User: The target is a DUF7344 domain-containing protein from unclassified Halobacteriales.

Target sequence: MTEGPAGLPEDVIEDLVADEGCRAVLSHLAAREDPATVDDLARALAAREAGVPEDAVADEAVTTHREALFQRHLPKLTPTGVVEYDSLLCTVALDTDDERLRSRLQPFLVGTPAIRPRP

Starting antibody Fv, numbered sequentially along each chain: VH: EVQLVESGGGLVQPGRSLRLSCAASGFDFFTRSMHWARQVPGKGLEWVSGISGRRSTTEYADSVKGRFAMSRDNAKNSLYLEMNSLRTEDTALYYCAKGAPQTVGGFGGGLDVWGQGTTVTVSS VL: DIQMTQSPSSLSASVGDRVTITCRASQSIIDFLSWYQQKPGKAPKLLINSANDLQSGVPPWFSGSGSGTDFTLTISSLQPEDFATYYCQQLYSPPTTFGQGTKVEIK

In silico complex, binder last:
Amino acid sequence: MTEGPAGLPEDVIEDLVADEGCRAVLSHLAAREDPATVDDLARALAAREAGVPEDAVADEAVTTHREALFQRHLPKLTPTGVVEYDSLLCTVALDTDDERLRSRLQPFLVGTPAIRPRP
Amino acid sequence: EVQLVESGGGLVQPGRSLRLSCAASGFDFFTRSMHWARQVPGKGLEWVSGISGRRSTTEYADSVKGRFAMSRDNAKNSLYLEMNSLRTEDTALYYCAKGAPQTVGGFGGGLDVWGQGTTVTVSS
Amino acid sequence: DIQMTQSPSSLSASVGDRVTITCRASQSIIDFLSWYQQKPGKAPKLLINSANDLQSGVPPWFSGSGSGTDFTLTISSLQPEDFATYYCQQLYSPPTTFGQGTKVEIK
């Protein structure tokens, strides 16, 4: 009936996973135990788009994806409660206890080469 | 009522250490980011460090990175700043501050509640 | 680090005057800017989030505008209680940084 203690409505989960940008963010966060900085996310997304390692990403591409995070992805994600964003630390963390969301992300974790941990 | 009370300031010599504390009340401490900011007498504000509520992730201004260590004790509603290798330029009034809540449509906010500050003087 | 530059550094004005304070970022910060008021001997008080979103309890003669690199705080009719130093803060990229402040004094 409500999305609070029981987690998110299923149609919200489906909508977020269907959005390529939100899915990429969620997949990156799901692979981590710690919050990610927005800079880390931006670099990961830029690397995925360009098909290069994160250390080879142009600064301009990182800036473009950072803007996309703030203008499109985070505004869609934060109202749903699936992520926690801290504006002063510029970090994002997955709200990790919704097993349905994690299950829906599993197919995309394997097929997302741009979201690879840096050594 | 939300309250933040800093303590632990004082006069210390360069190279020494000092530990600041901040006692918090009136809100769900563990859900909020907490921050230290400082103000050099006669000058402006500088953010020093912050710690997230959920995962206790810390960030530091470059001027203090490697020398200061921030922590929180959610059971005691307390915030701490360990200041090591103090320099004369660390002399300031140190404020404890609470990050604004993340609400629906309230994405991205500043420091909405501040303490009165505790003075740190680093002098030979 | 993103540099925040405020103008002017100080100004004198009379009660009832329209006061404008500007803040320029060294790179785009979209609208991730907060404004603070600080009276002597007191802690800062948050006035505005997200460039133009007035906080609860802030008088209606305060307003904020701008996006990108150029931002303005406007006091449409200065009141006696508004004599203070004002700071902007960017929240776009760590470390979060403040402008150097603008002191507003009464004539």

Advisor: All structures and binding effects here are model predictions, not experimental findings.

User: Light-chain Gln89 grazes target Leu88. Would you expect mutating glutamine 89 to isoleucine to help engagement?

Advisor: No, it should hinder engagement, so the starting antibody remains the best design so far. No reliable bound arrangement emerges. With so little direct contact, glutamine may matter more for supporting the antibody's loops.

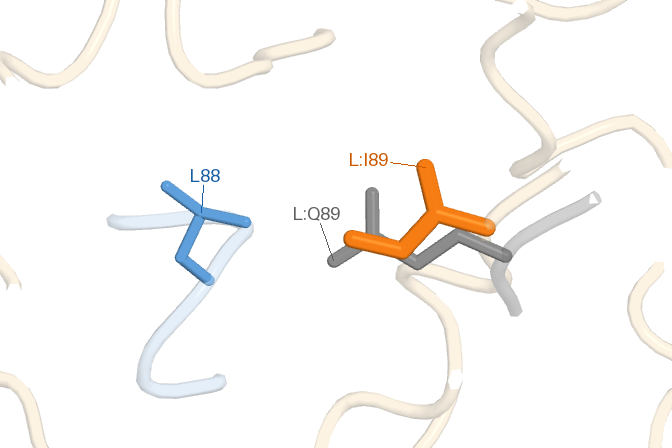
Light-chain glutamine 89 to isoleucine near Leu88, with the old side chain gray, the new one orange and target residues blue. These views use one predicted model apiece and draw its polar contacts as dashes; the description keeps to bonds found in a majority of the models.

User: Light-chain Ser93 brushes target Arg66. Does serine 93 to asparagine make a weaker binder?

Advisor: Not weaker, just about equivalent in the prediction, so serine stays. Asparagine hydrogen-bonds to Arg66, but heavy-chain Gln102 stops resting against target Tyr85, perhaps cancelling the gain.

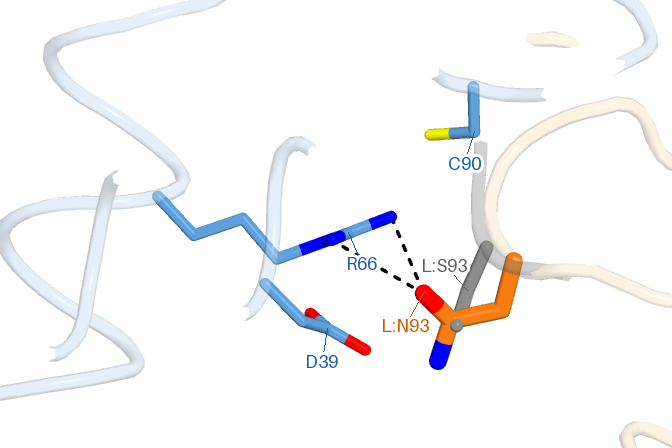
Light-chain serine 93 to asparagine, with target Asp39, Arg66 and Cys90.

User: Light-chain Phe32 lies against target Phe70. If phenylalanine 32 to leucine were built, would it beat the best design so far?

Advisor: Most likely, yes, and it carries forward. Leucine keeps the Phe70 contact, and light-chain Ile30 now reaches target Glu67. A smaller hydrophobic side chain may let this loop settle closer.

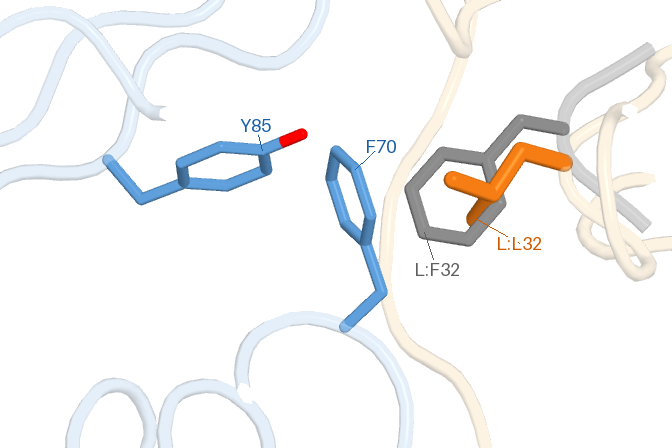
Light-chain phenylalanine 32 to leucine, with target Phe70 and Tyr85.

User: Heavy-chain Gly108 skims target Tyr85 and Ser87. Does glycine 108 to aspartate make the antibody stickier?

Advisor: No, it is predicted to be less sticky, and glycine stays. Aspartate only grazes Ser87, and heavy-chain Gly109 loses its backbone hydrogen bond to that residue. The loop may need glycine's flexibility here.

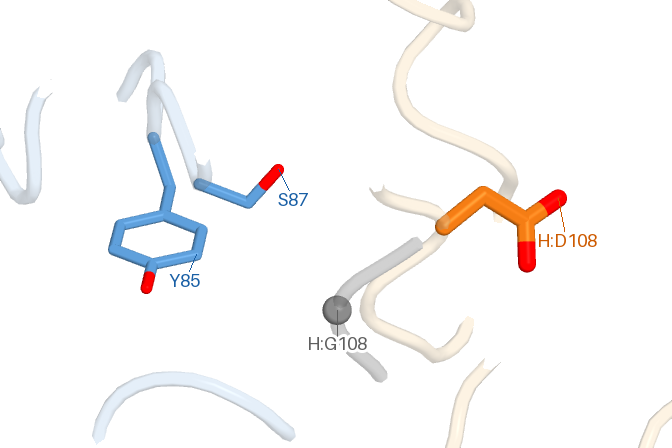
Heavy-chain glycine 108 to aspartate, with target Tyr85 and Ser87.

User: Heavy-chain Ser33 hydrogen-bonds to target Asp86. Does serine 33 to aspartate damage the interface?

Advisor: Yes, predicted binding suffers badly, so the mutation is dropped. The model finds no convincing complex. Replacing a hydroxyl donor with a negative charge probably repels Asp86.

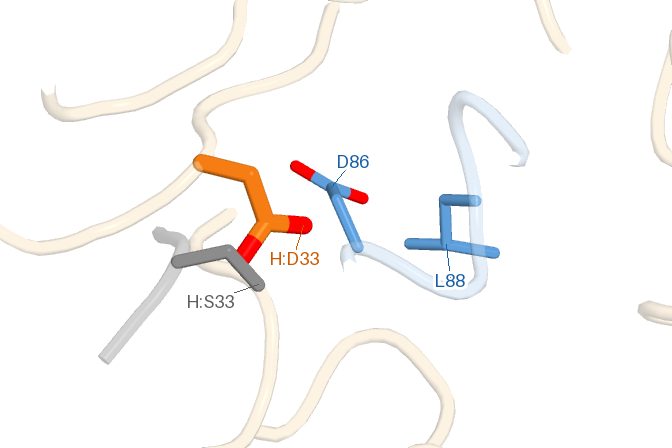
Heavy-chain serine 33 to aspartate, with target Asp86 and Leu88.

User: Light-chain Leu32 sits against target Phe70. Would you expect leucine 32 to glutamate to help?

Advisor: No, it should greatly hinder engagement, and leucine stays. The antibody's placement becomes uncertain, plausibly because burying a charge against an aromatic face costs hydration and offers little in return.

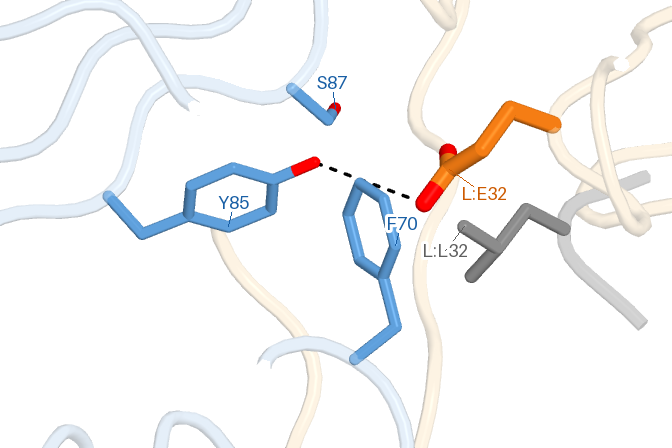
Light-chain leucine 32 to glutamate, with target Phe70, Tyr85 and Ser87.

User: Heavy-chain Leu111 nestles against target Leu88. Does leucine 111 to methionine weaken binding?

Advisor: Predicted binding is about equivalent, so leucine is retained. Methionine also meets Leu88, while heavy-chain Phe107 picks up contact with target Thr78. Either hydrophobic side chain seems to serve.

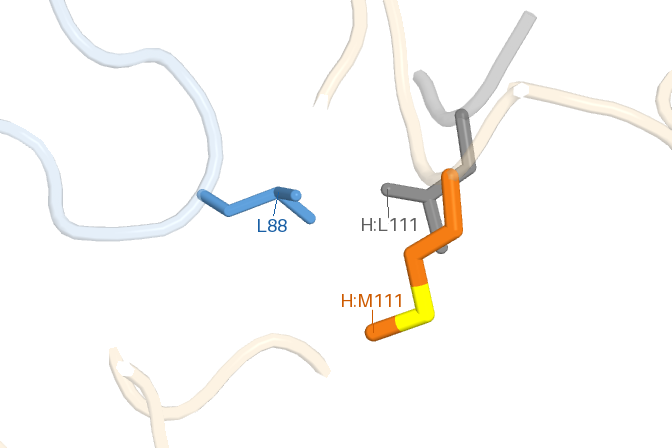
Heavy-chain leucine 111 to methionine, with target Leu88.

User: This step combines heavy-chain serine 52 to arginine, glycine 109 to aspartate and glycine 110 to isoleucine with light-chain tyrosine 92 to aspartate. On the target, Ser52 grazes Asp86 and Leu89, Gly109's backbone bonds to Ser87, and Gly110 brushes Leu88. Tyr92 hydrogen-bonds to Arg66 and leans on it and Phe70. Would this beat the best design so far?

Advisor: Probably not; it would fall short, and none is kept. No dependable complex is predicted. Crowding at the small residues or losing tyrosine's ring could be responsible, but the effects cannot be separated.

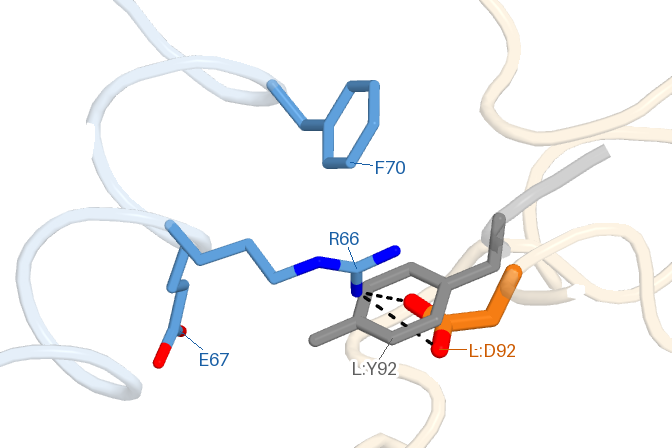
Light-chain tyrosine 92 to aspartate, with target Arg66, Glu67 and Phe70.

User: Heavy-chain Gly109 hydrogen-bonds through its backbone to target Ser87. Does glycine 109 to threonine alone make the antibody stickier?

Advisor: Yes, far stickier in the prediction, and threonine carries forward. The same bond persists, so the contacts don't explain the gain. Threonine's branched side chain may steady the loop in a useful shape.

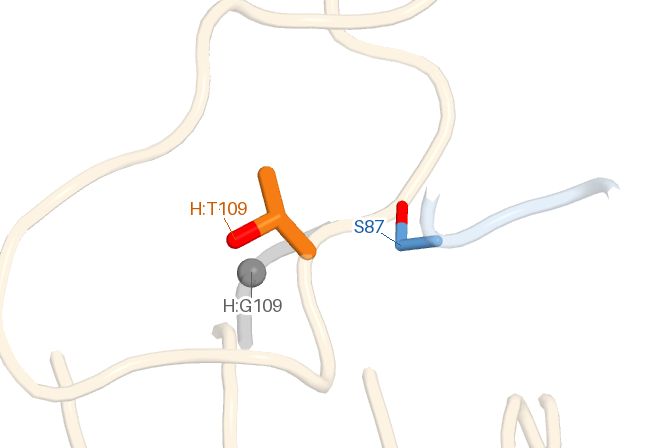
Heavy-chain glycine 109 to threonine, with target Ser87.

User: Consider heavy-chain serine 33 to tyrosine, histidine 35 to alanine, arginine 55 to tyrosine and phenylalanine 107 to aspartate. On the target, Ser33 bonds to Asp86, His35 meets Leu88 and Leu89, and Arg55 bonds to Glu33's backbone and touches Pro35. Phe107 covers Phe70, Leu74, Pro75, Thr78 and Tyr85. Do these damage the interface?

Advisor: Yes, binding likely suffers severely, and all are discarded. No credible docking remains. Putting a charge on that largely hydrophobic patch is one suspect, though several anchors change at once.

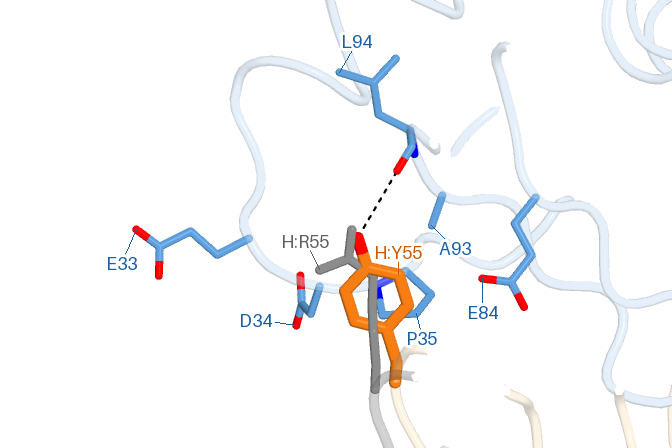
Heavy-chain arginine 55 to tyrosine, with target residues including Glu33, Asp34 and Pro35.

User: Take heavy-chain phenylalanine 107 to leucine, at that same patch, with light-chain isoleucine 30 to leucine, serine 93 to aspartate and proline 94 to serine. On the target, Ile30 touches Glu67 and Phe70, Ser93 skims Arg66 and Cys90, and Pro94 rests on Cys90. Would you expect these to help?

Advisor: Yes, they should help, and all four carry forward. Leu107 keeps the patch except Thr78 and adds a backbone hydrogen bond to Tyr85. Leu30 preserves its contacts, Asp93 forms a salt bridge with Arg66, and Ser94 only brushes target Leu89 and Cys90. Heavy-chain Gln102 gains hydrogen bonds to the backbone of target Val83 and Tyr85. Charge pairing and a closer-fitting loop may both contribute, but no single mutation can take the credit.

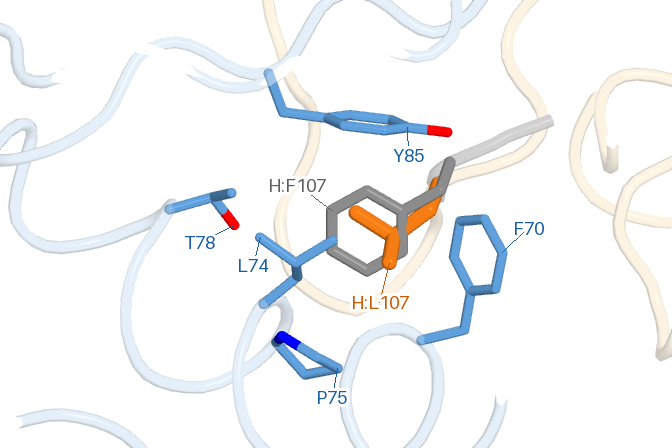
Heavy-chain phenylalanine 107 to leucine, with target Phe70, Leu74, Pro75, Thr78 and Tyr85.

User: Heavy-chain Gly108 now has no steady target contact. Does glycine 108 to aspartate weaken this version?

Advisor: Yes, it is predicted to be a much weaker binder, so glycine stays. Aspartate grazes target Ser87 and heavy-chain Thr109 gains a hydrogen bond to that serine. However, heavy-chain Gln102 and Leu107 lose their bonds to target Val83 and Tyr85, respectively. Again, aspartate seems to distort the loop.

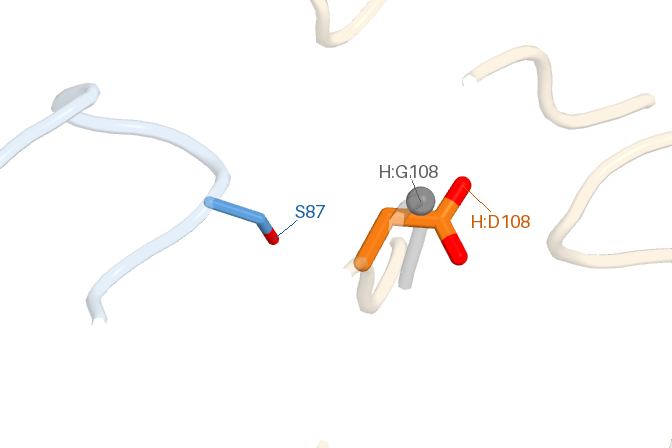
Heavy-chain glycine 108 to aspartate, with target Ser87.

User: Suppose heavy-chain serine 33 to glycine and leucine 111 to glutamate join light-chain leucine 32 to methionine and threonine 96 to isoleucine. On the target, Ser33 bonds to Asp86, Leu111 meets Leu88, Leu32 meets Phe70, and Thr96 skims Leu88. Would that beat the best design so far?

Advisor: Probably not; it would fall far short and is set aside. Gly33 cannot keep the Asp86 bond. Met32 still touches Phe70, and Glu111 and Ile96 both contact Leu88. Heavy-chain Thr109 gains a bond to target Ser87, but the Gln102–Val83 and Leu107–Tyr85 bonds vanish, and light-chain Leu91 leaves Ser87. The lost hydroxyl and the charge beside Leu88 are plausible causes, neither tested alone.

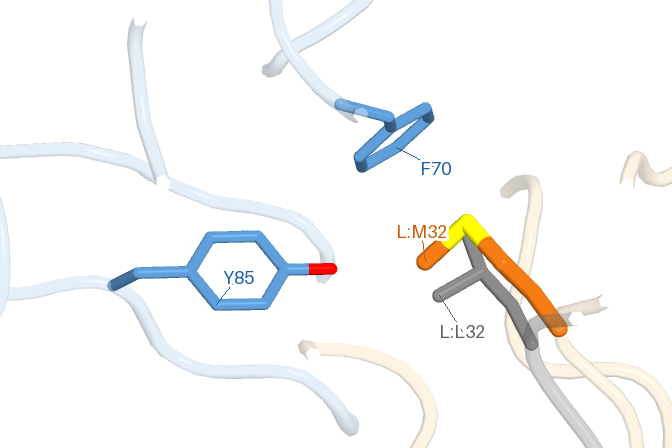
Light-chain leucine 32 to methionine, with target Phe70 and Tyr85.

User: What about heavy-chain aspartate 28 to threonine, arginine 54 to lysine and serine 56 to glycine, plus light-chain leucine 32 to phenylalanine? Asp28 and Ser56 make no steady contact, Arg54 forms a salt bridge with target Asp95, and Leu32 touches target Phe70. Is this stickier?

Advisor: No, it is expected to be far less sticky, and nothing is kept. Thr28 and Gly56 remain out of contact, Phe32 meets Phe70, and Lys54 merely grazes Asp95. The same Gln102, Leu107 and Leu91 contacts disappear as in the previous step. Lysine may lack arginine's reach, and phenylalanine already compared poorly with leucine at 32, so blame may be shared.

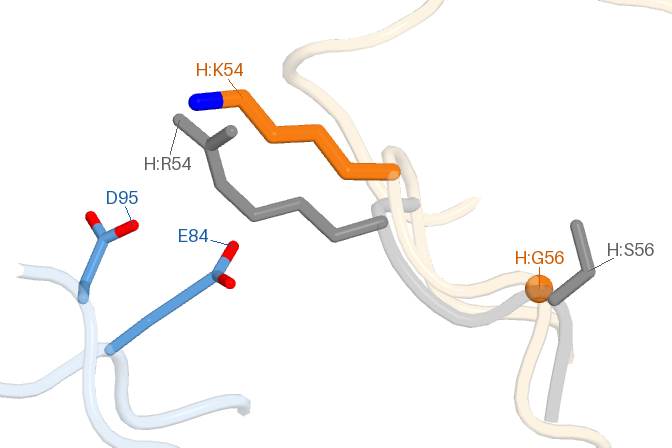
Heavy-chain arginine 54 to lysine and serine 56 to glycine, with target Glu84 and Asp95.

User: Another step pairs heavy-chain arginine 54 to proline and leucine 107 to valine with light-chain glutamine 89 to leucine and leucine 91 to isoleucine. On the target, Arg54 bridges to Asp95, Leu107 covers the Phe70 patch and bonds to Tyr85, Gln89 brushes Leu88, and Leu91 touches Ser87 and Leu88. Does it damage the interface?

Advisor: Yes, predicted binding suffers greatly, and the step is discarded. The model cannot place the antibody reliably. Proline cannot form the salt bridge and valine has less reach, although any of the four could contribute.

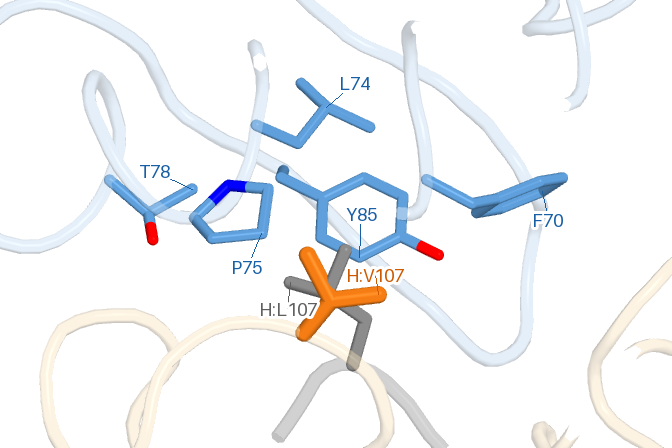
Heavy-chain leucine 107 to valine, with target Phe70, Leu74, Pro75, Thr78 and Tyr85.

User: Which design is best overall?

Advisor: The one with heavy-chain Leu107 and Thr109 and light-chain Leu30, Leu32, Asp93 and Ser94. It is predicted to bind far better than the start, with a confidently modelled interface.

Its sequence: VH: EVQLVESGGGLVQPGRSLRLSCAASGFDFFTRSMHWARQVPGKGLEWVSGISGRRSTTEYADSVKGRFAMSRDNAKNSLYLEMNSLRTEDTALYYCAKGAPQTVGGLGTGLDVWGQGTTVTVSS VL: DIQMTQSPSSLSASVGDRVTITCRASQSILDLLSWYQQKPGKAPKLLINSANDLQSGVPPWFSGSGSGTDFTLTISSLQPEDFATYYCQQLYDSPTTFGQGTKVEIK

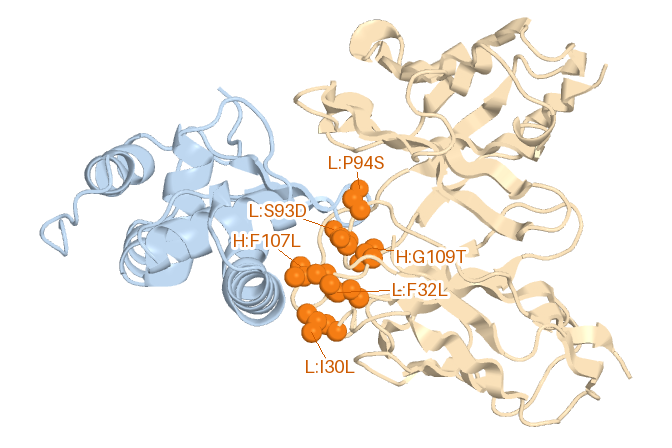
The final complex, with the target pale blue, the antibody pale orange and side chains that differ from the start as orange spheres.

User: What does this target want from a binder?

Advisor: The predictions favor hydrophobic side chains over two areas. Around target Phe70 sit light-chain Leu30, Leu32 and Tyr92 and heavy-chain Leu107. Around target Leu88 sit heavy-chain His35 and Leu111, where methionine also serves, and light-chain Leu91.

They also favor matched polar partners: heavy-chain Ser33 for target Asp86, heavy-chain Arg54 for target Asp95, heavy-chain Arg55 for target Glu33's backbone, and light-chain Asp93 for target Arg66, though only serine's role is probed alone. Heavy-chain Gln102, Leu107 and Thr109 hydrogen-bond along the target stretch from Val83 to Ser87, with glycine preferred at 108 and threonine at 109.

They disfavor negative charge at heavy-chain 33 and 108 or light-chain 32, and isoleucine in place of light-chain Gln89. Even residues with little target contact can matter, probably by shaping the loops that do the binding.